# Nanobody variants against an Agaricineae MATH domain-containing protein

The target was a MATH domain-containing protein from Agaricineae.

Target sequence: MGFSIRNQSTVQDLEVMVSAYTKAGNDKWFLVPYDFNHGTSNWDRDGWELIAFRDPATHDRRGWYIDCKAYTVELTFYGFSQELGLVRK

Starting nanobody, numbered sequentially along the chain: QVQLVESGGGMVQPGGSLRLSCAASGFDIKYYAMSWVRRAPGKGPEWVSTITPSGSYTDYADSVKGRFTISRDNAKNTLYLQMNSLKPEDTALYYCAKEAYSENDPYGYWGQGTQVTVSS

Structure prediction before any mutation:
């Protein structure tokens, strides 16, 4: 079980860090694809994870604590001042 | 077919400069963060620098800060590394790399590398 991340904000160089509480992972920032036709941000997790976003140019950051178990979860980032989109399938 | 082809390496004296190029084909670099990684003789890979897709943010290993400059020309599908004030410790095989979007997609594509040798 896991989740996907989509970027529908104006932040073109958006990065994400996904905690490794439920699976082995890296302490690293990864690019979120701005155009999902050229790649997807897919993550393998089995429960609650901290999911943090940043714009490396402005240093804006924001995170959410999300339960990724049970279903494939789709997360959509709309901006640092917006609520995170969350759909459970 | 995805390809990354590095060029511009060579032999240079300490204090000299080189400009490395990486020509990409089979994908558009404008969608990816791109990196330079180097491998010195007898050592594992060492990250050198990363640039975001738009070029708005760059980052460097401490050992090269102030001496190396990463840049990109998305229209030419080419990544660059300007290396100034070269030291013998910069001697290595230099690779350009396409960054992955997640840890489930290991470090994606590497070129064959271009050799940089700094000796006096």
């Amino acid at each position: 079980m896991g989740f996907s991340i989509r970027n529908q904000s104006t932040v073109q160089d958006l990065e994400v860090m996904v905690s490794a509480y439920t699976k082995a992972g890296n302490d690293k920032w990864f690019l979120v694809p701005y155009d999902f036709n050229h790649g997807t941000s897919n993550w393998d997790r089995d429960g609650w994870e901290l999911i943090a976003f940043r714009d490396p140019a402005t240093h804006d950051r924001r995170g959410w604590y999300i339960d990724c178990k049970a279903y494939t979860v789709e997360l959509t980032f709309y901006g640092f001042s917006q609520e995170l989109g969350l759909v459970r399938k | 077919q995805v390809q990354l082809v590095e060029s511009g390496g060579g032999m240079v004296q300490p204090g000299g400069s080189l400009r490395l190029s990486c020509a990409a084909s089979g994908f558009d670099i404008k969608y990816y963060a791109m990196s330079w990684v180097r491998r010195a003789p007898g050592k594992g890979p060492e990250w050198v620098s990363t640039i975001t897709p738009s070029g708005s943010y760059t980052d460097y290993a401490d050992s090269v800060k102030g001496r190396f400059t990463i840049s990109r020309d998305n229209a030419k599908n080419t990544l660059y590394l300007q290396m100034n004030s070269l030291k013998p410790e910069d001697t290595a095989l230099y690779y350009c790399a396409k960054e992955a979007y997640s840890e489930n997609d290991p470090y994606g594509y590497w070129g064959q590398g271009t050799q940089v040798t700094v000796s006096s």

Every structure and outcome here came from computer prediction, and nothing was measured in the lab.

## The CDR3 loop and its neighbours

The first design put arginine in place of the binder's Tyr57 and asparagine in place of Tyr101, and was predicted to bind more weakly. Tyr57 had rested on target Pro56, and Tyr101 on target Leu31, Val32, Pro33 and Gly39. Polar replacements probably suited these nonpolar surfaces poorly, but the design had no reliable pose to show it.

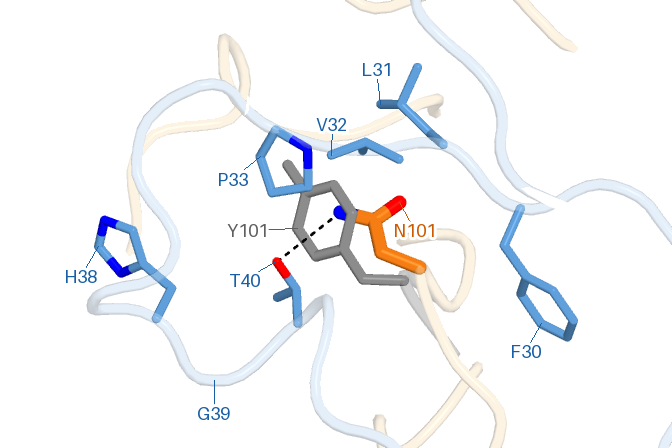
Asparagine (orange) in place of Tyr101 (gray), with target residues including Leu31, Val32 and Pro33 in blue. Each close-up shows one of several predicted models, with close polar atoms joined by dashes; the description keeps to bonds found in a majority of the models.

Tyrosine in place of Ser102 gave a predicted loss. The serine had hydrogen-bonded to the backbone of target Asn42 and lain against target Trp43. The new complex was uncertain, though a ring may have been too large here.

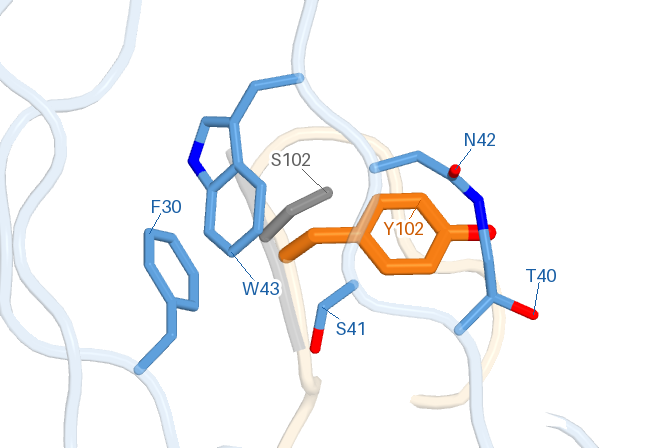
Tyrosine in place of Ser102, near target Asn42 and Trp43.

Methionine in place of Ser102, with threonine in place of Glu103, was predicted to be harmful. Glu103 had formed a salt bridge with target Arg45 and a hydrogen bond to the backbone of target Asn26. No dependable pose emerged, but threonine lacked the charge for that bridge, and methionine lacked serine's hydroxyl.

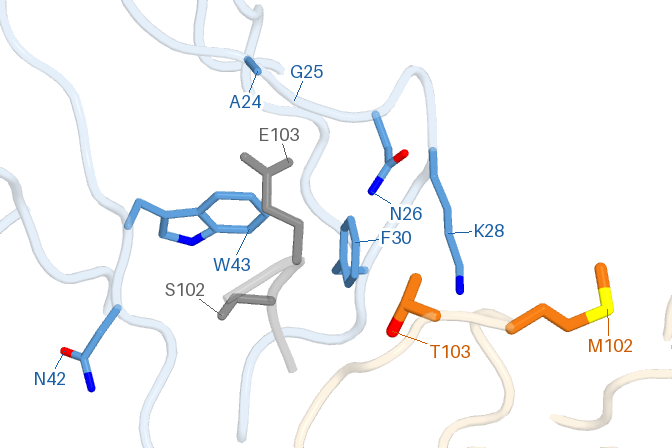
Methionine and threonine in place of Ser102 and Glu103, overlaid on the parent pose near target Asn26, Asn42 and Trp43.

With methionine in place of Tyr32 and leucine in place of Ser102, the nanobody was predicted to bind worse. The original residues had hydrogen-bonded to the target backbone at His38 and Asn42, respectively. Losing either hydroxyl could have mattered, although the design could not be placed with confidence.

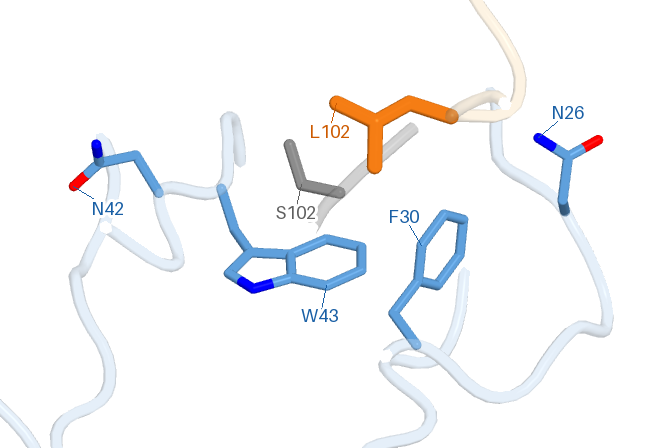
Leucine in place of Ser102, overlaid on the parent pose beside target Asn42 and Trp43.

## CDR2 and target Asp13

Methionine in place of Ser56 was predicted to be harmful. Ser56 had hydrogen-bonded to target Asp13, and methionine had no side-chain donor to offer that carboxylate. This was a plausible cause, though the new pose was unresolved.

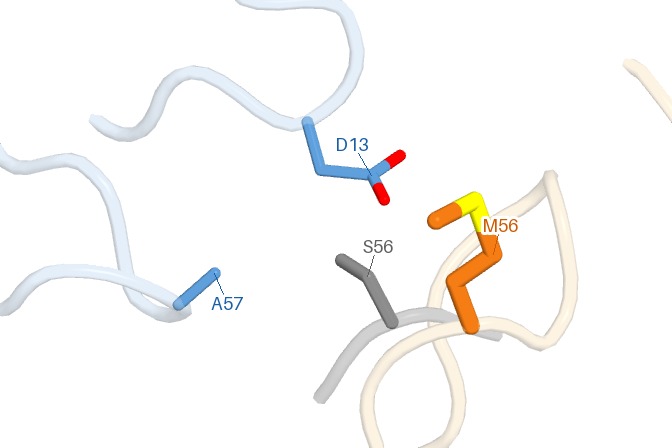
Methionine in place of Ser56, near target Asp13 and Ala57.

Isoleucine in place of Thr52, together with glutamate in place of Tyr57, brought a predicted loss. Thr52 had hydrogen-bonded to target Asp13, while Tyr57 had covered target Pro56. Removing a donor and adding negative charge near an aspartate both seemed unfavorable, but there was no trustworthy pose to examine.

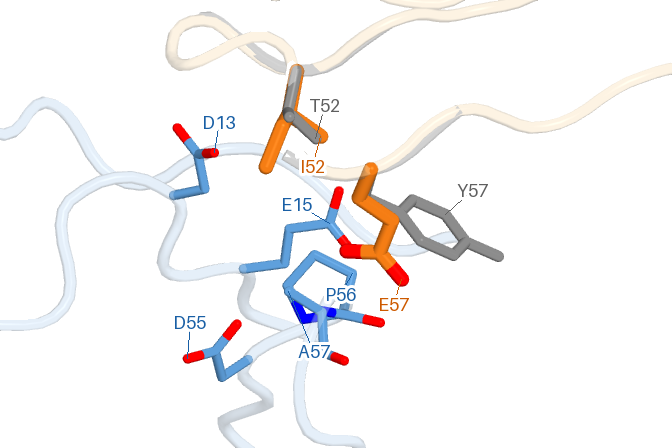
Isoleucine and glutamate in place of Thr52 and Tyr57, overlaid on the parent pose near target Asp13 and Pro56.

## Around target Asp44, Arg45 and Glu15

Lysine in place of Asn104 was predicted to be harmless. The asparagine had only grazed target Asn42, Trp43 and Asp44, whereas lysine settled against them and formed a salt bridge with Asp44. The added contacts brought no evident benefit, and the starting nanobody remained the parent sequence.

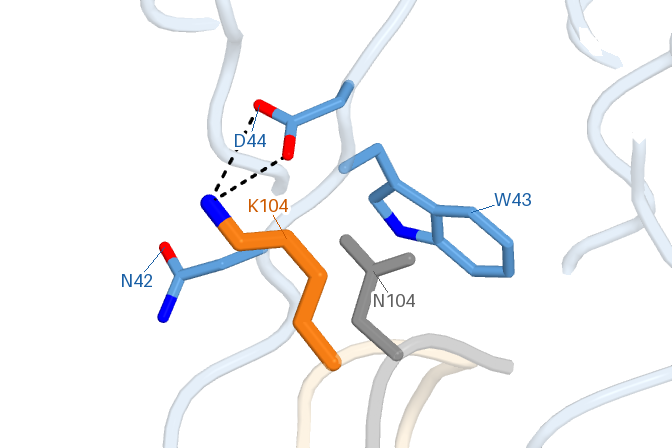
Lysine in place of Asn104, beside target Asn42, Trp43 and Asp44.

Arginine in place of Ala33, with aspartate in place of Glu103, gave a large predicted gain. Alanine had scarcely reached target Leu31, but arginine made a salt bridge with target Glu15 and a hydrogen bond to the backbone of target Trp29, despite lying near the target's positive Arg54. Asp103 kept glutamate's bonds to target Asn26 and Arg45. Elsewhere, binder Asn104 gained contact with target Trp43, and binder Glu99 lost its salt bridge to target Lys28. Neither mutation was tested alone, and both entered the parent sequence.

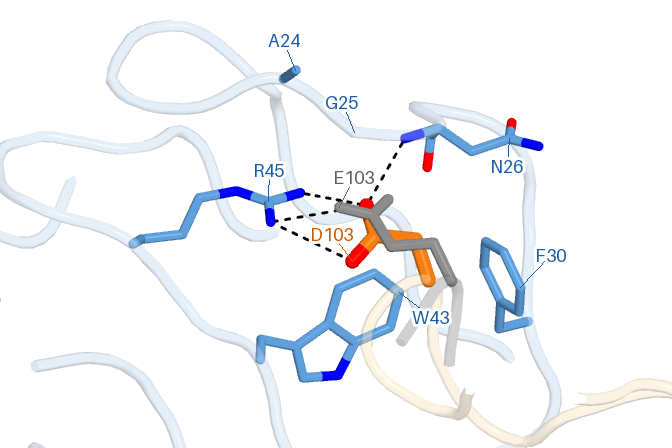
Aspartate in place of Glu103, near target Asn26, Trp43 and Arg45.

A design with tyrosine in place of Arg33 was predicted to bind more weakly than this new parent sequence. Tyrosine touched target Leu31 and hydrogen-bonded to target Glu15, but lost the salt bridge and the bond to target Trp29, suggesting that charge and reach mattered. Binder Ser54 also lost its backbone bond to target Asp13, although binder Tyr101 gained one to target Ser41.

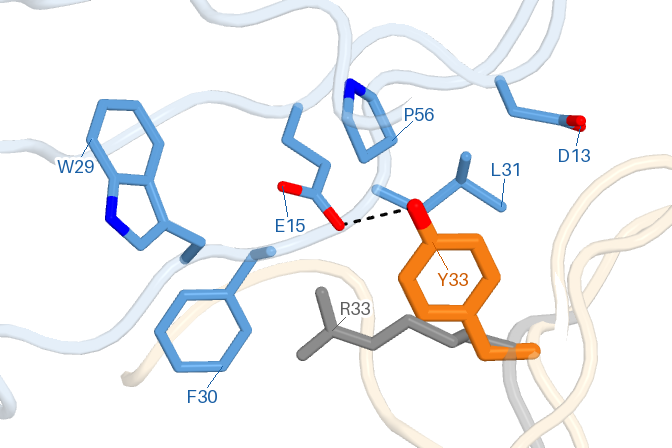
Tyrosine in place of Arg33, near target Glu15, Trp29 and Leu31.

## CDR3 beside target Trp43

Tryptophan in place of Ser102 caused a large predicted loss. The indole lay against target Asn42 and Trp43, but the hydrogen bond to the Asn42 backbone disappeared, as did binder Asn104's packing against Trp43. Extra bulk apparently could not replace a well-placed hydroxyl.

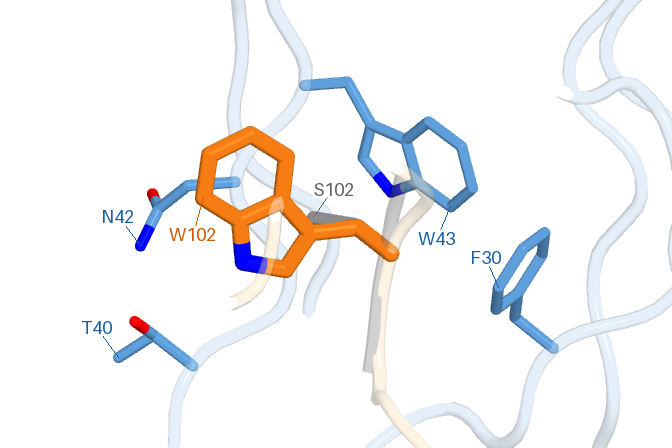
Tryptophan in place of Ser102, beside target Asn42 and Trp43.

With methionine in place of Ser102, now as a single mutation, the design was predicted to bind far worse. Methionine ran along target Thr40, Ser41 and Asn42 without the hydrogen bond, and neither it nor binder Asn104 packed against target Trp43. Even a flexible side chain seemed a poor substitute for the small, polar serine.

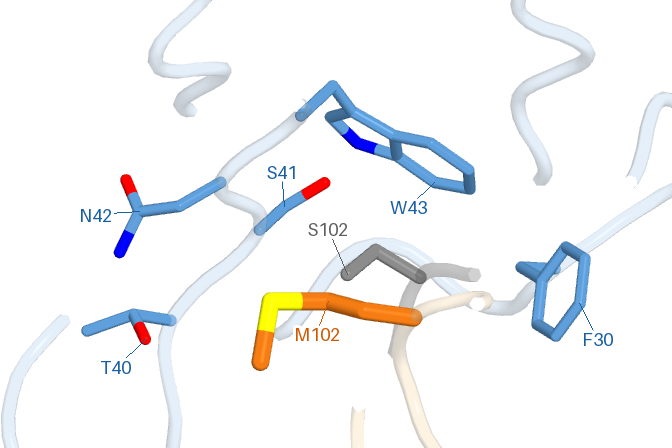
Methionine in place of Ser102, near target Thr40, Ser41 and Asn42.

Serine in place of Asp103 was predicted to be harmful. It touched only target Phe30, giving up the salt bridge to target Arg45, the backbone bond to target Asn26 and contact with target Gly25 and Trp43. The position appeared to need a carboxylate.

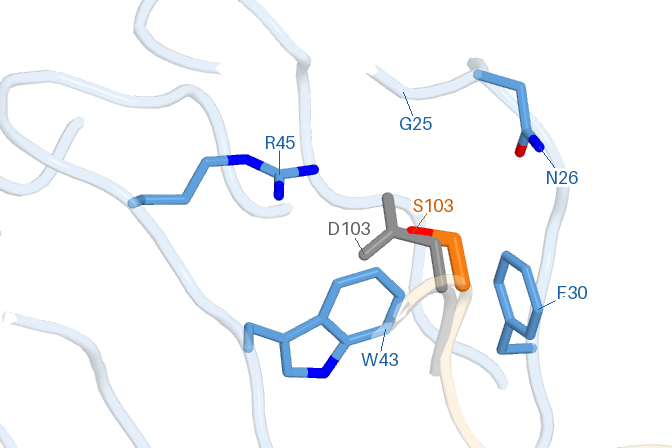
Serine in place of Asp103, near target Asn26, Phe30 and Arg45.

## The contacts at target Asp13 and Asp44

Serine in place of Thr52 and aspartate in place of Asn104 together produced a predicted loss. Ser52 preserved the hydrogen bond to target Asp13, while Asp104 drew back from target Asn42, Trp43 and Asp44. Repulsion from Asp44 was a possible cause, but the loss of threonine's methyl group could also have contributed.

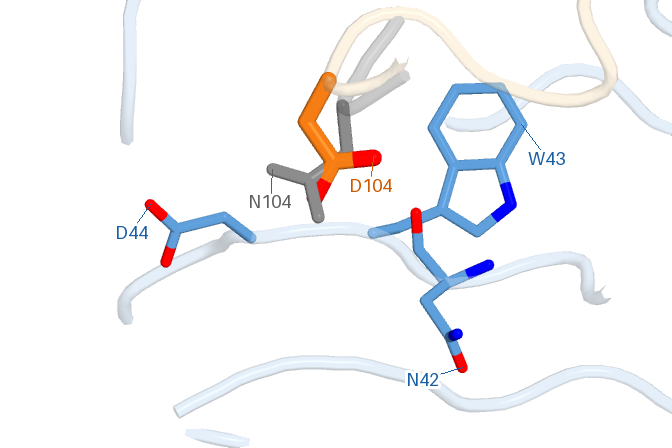
Aspartate in place of Asn104, near target Asn42, Trp43 and Asp44.

With threonine in place of Ser54, the nanobody was predicted to bind more tightly. Threonine retained the side-chain and backbone hydrogen bonds to target Asp13 and added packing against target Gln12 and Asp13. Its methyl group probably filled space without disturbing the hydroxyl, and the mutation joined the parent sequence.

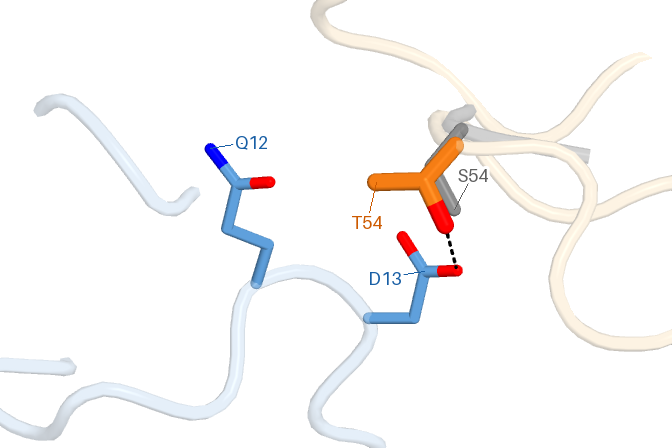
Threonine in place of Ser54, beside target Gln12 and Asp13.

Asparagine in place of Thr52, combined with glutamine in place of Asp105, was predicted to be very harmful. Asn52 still touched target Asp13 but no longer hydrogen-bonded to it. Binder Thr54 lost its backbone bond to the same aspartate, and binder Tyr31 lost contact with target Asp35. Neither residue at binder position 105 made steady target contact, which pointed toward CDR2 without excluding an indirect effect through CDR3.

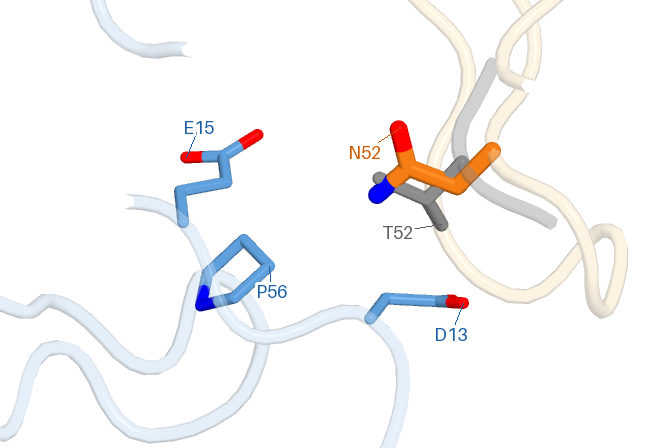
Asparagine in place of Thr52, near target Asp13, Glu15 and Pro56.

Isoleucine in place of Asn104 left predicted binding about the same. Asparagine made only glancing contact in this parent sequence, whereas isoleucine leaned on target Trp43 and Asp44. As with lysine, closer contact did not translate into a gain, and Asn104 was kept.

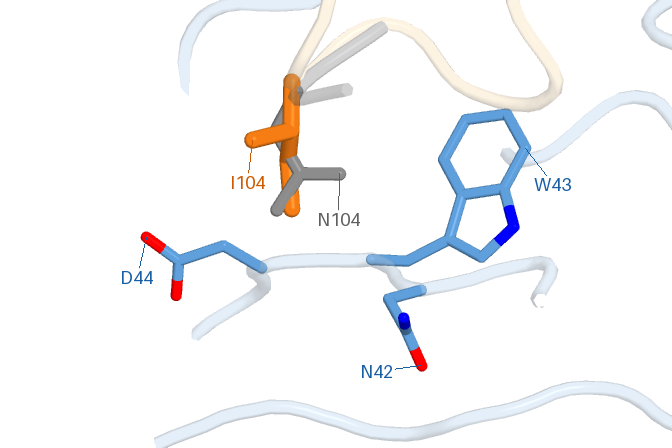
Isoleucine in place of Asn104, beside target Trp43 and Asp44.

## The surface around target Leu31

Tryptophan in place of Tyr101 was predicted to be helpful. Both rings lay on target Leu31, Pro33 and Gly39, but Trp101 exchanged contact with target Thr40 for packing and a backbone hydrogen bond with target Ser41. Binder Asn104 also gained contact with target Asp44. The broader ring may have fitted well enough to outweigh the loss of hydrogen bonds from binder positions 32 and 101 to the backbone of target His38. The mutation was carried forward.

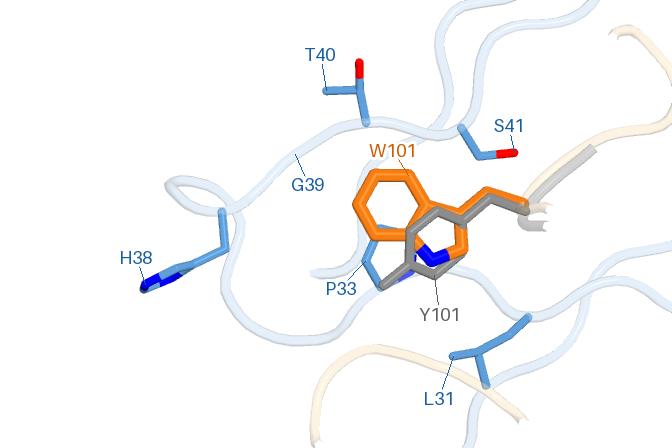
Tryptophan in place of Tyr101, near target Leu31, Pro33, Gly39 and Ser41.

In this parent sequence, tyrosine in place of Arg33 gave a large predicted loss. Tyrosine again hydrogen-bonded to target Glu15 and touched target Leu31, without the salt bridge or the bond to target Trp29. Binder Thr52 also lost its hydrogen bond to target Asp13, and binder Thr54 its contact with target Gln12, suggesting that arginine helped keep CDR2 seated. A salt bridge from binder Glu99 to target Lys28 and contact between binder Trp101 and target Thr40 did not compensate.

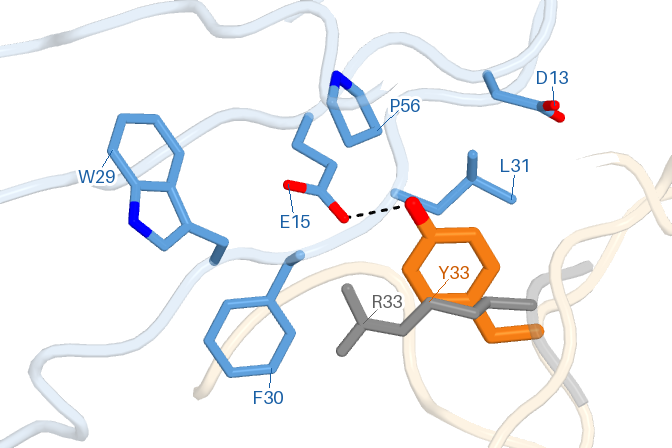
Tyrosine in place of Arg33, with target Asp13, Glu15, Trp29 and Leu31.

## What the predictions favored

The best design carried arginine in place of Ala33, threonine in place of Ser54, tryptophan in place of Tyr101 and aspartate in place of Glu103. It was predicted to bind far better than the start, with a confidently modelled interface.

Final sequence: QVQLVESGGGMVQPGGSLRLSCAASGFDIKYYRMSWVRRAPGKGPEWVSTITPTGSYTDYADSVKGRFTISRDNAKNTLYLQMNSLKPEDTALYYCAKEAWSDNDPYGYWGQGTQVTVSS

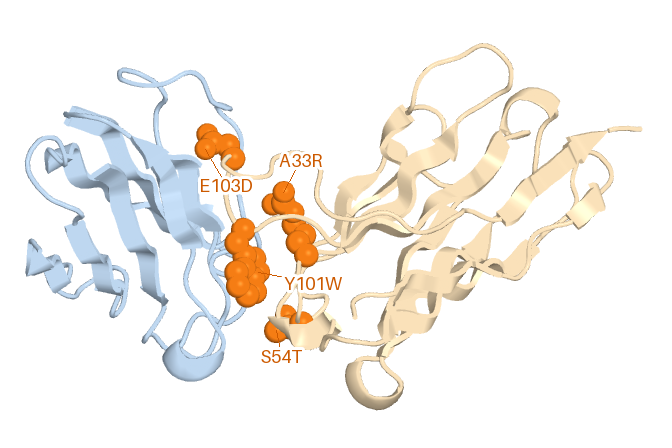
The whole final complex, with the target pale blue, the binder pale orange and side chains that differ from the start as orange spheres.

The predictions favored complementary charges that also bonded to the target backbone: arginine at binder position 33 facing target Glu15, and an acidic residue at 103 facing target Arg45. They favored hydroxyls at binder positions 52, 54 and 56 around target Asp13, with threonine preferred to serine at 54. A broad aromatic ring at binder position 101 suited the patch of target Leu31, Pro33 and Gly39, while 102 called for a small serine bonded to the backbone of target Asn42.

The changes to avoid were bulk at binder position 102, loss of charge at 33 or 103, and removal of the CDR2 hydroxyls. Binder position 104 accepted lysine or isoleucine without predicted benefit, while aspartate there and replacements of Tyr32 or Tyr57 remained suspect, having appeared only in paired mutations predicted to bind worse.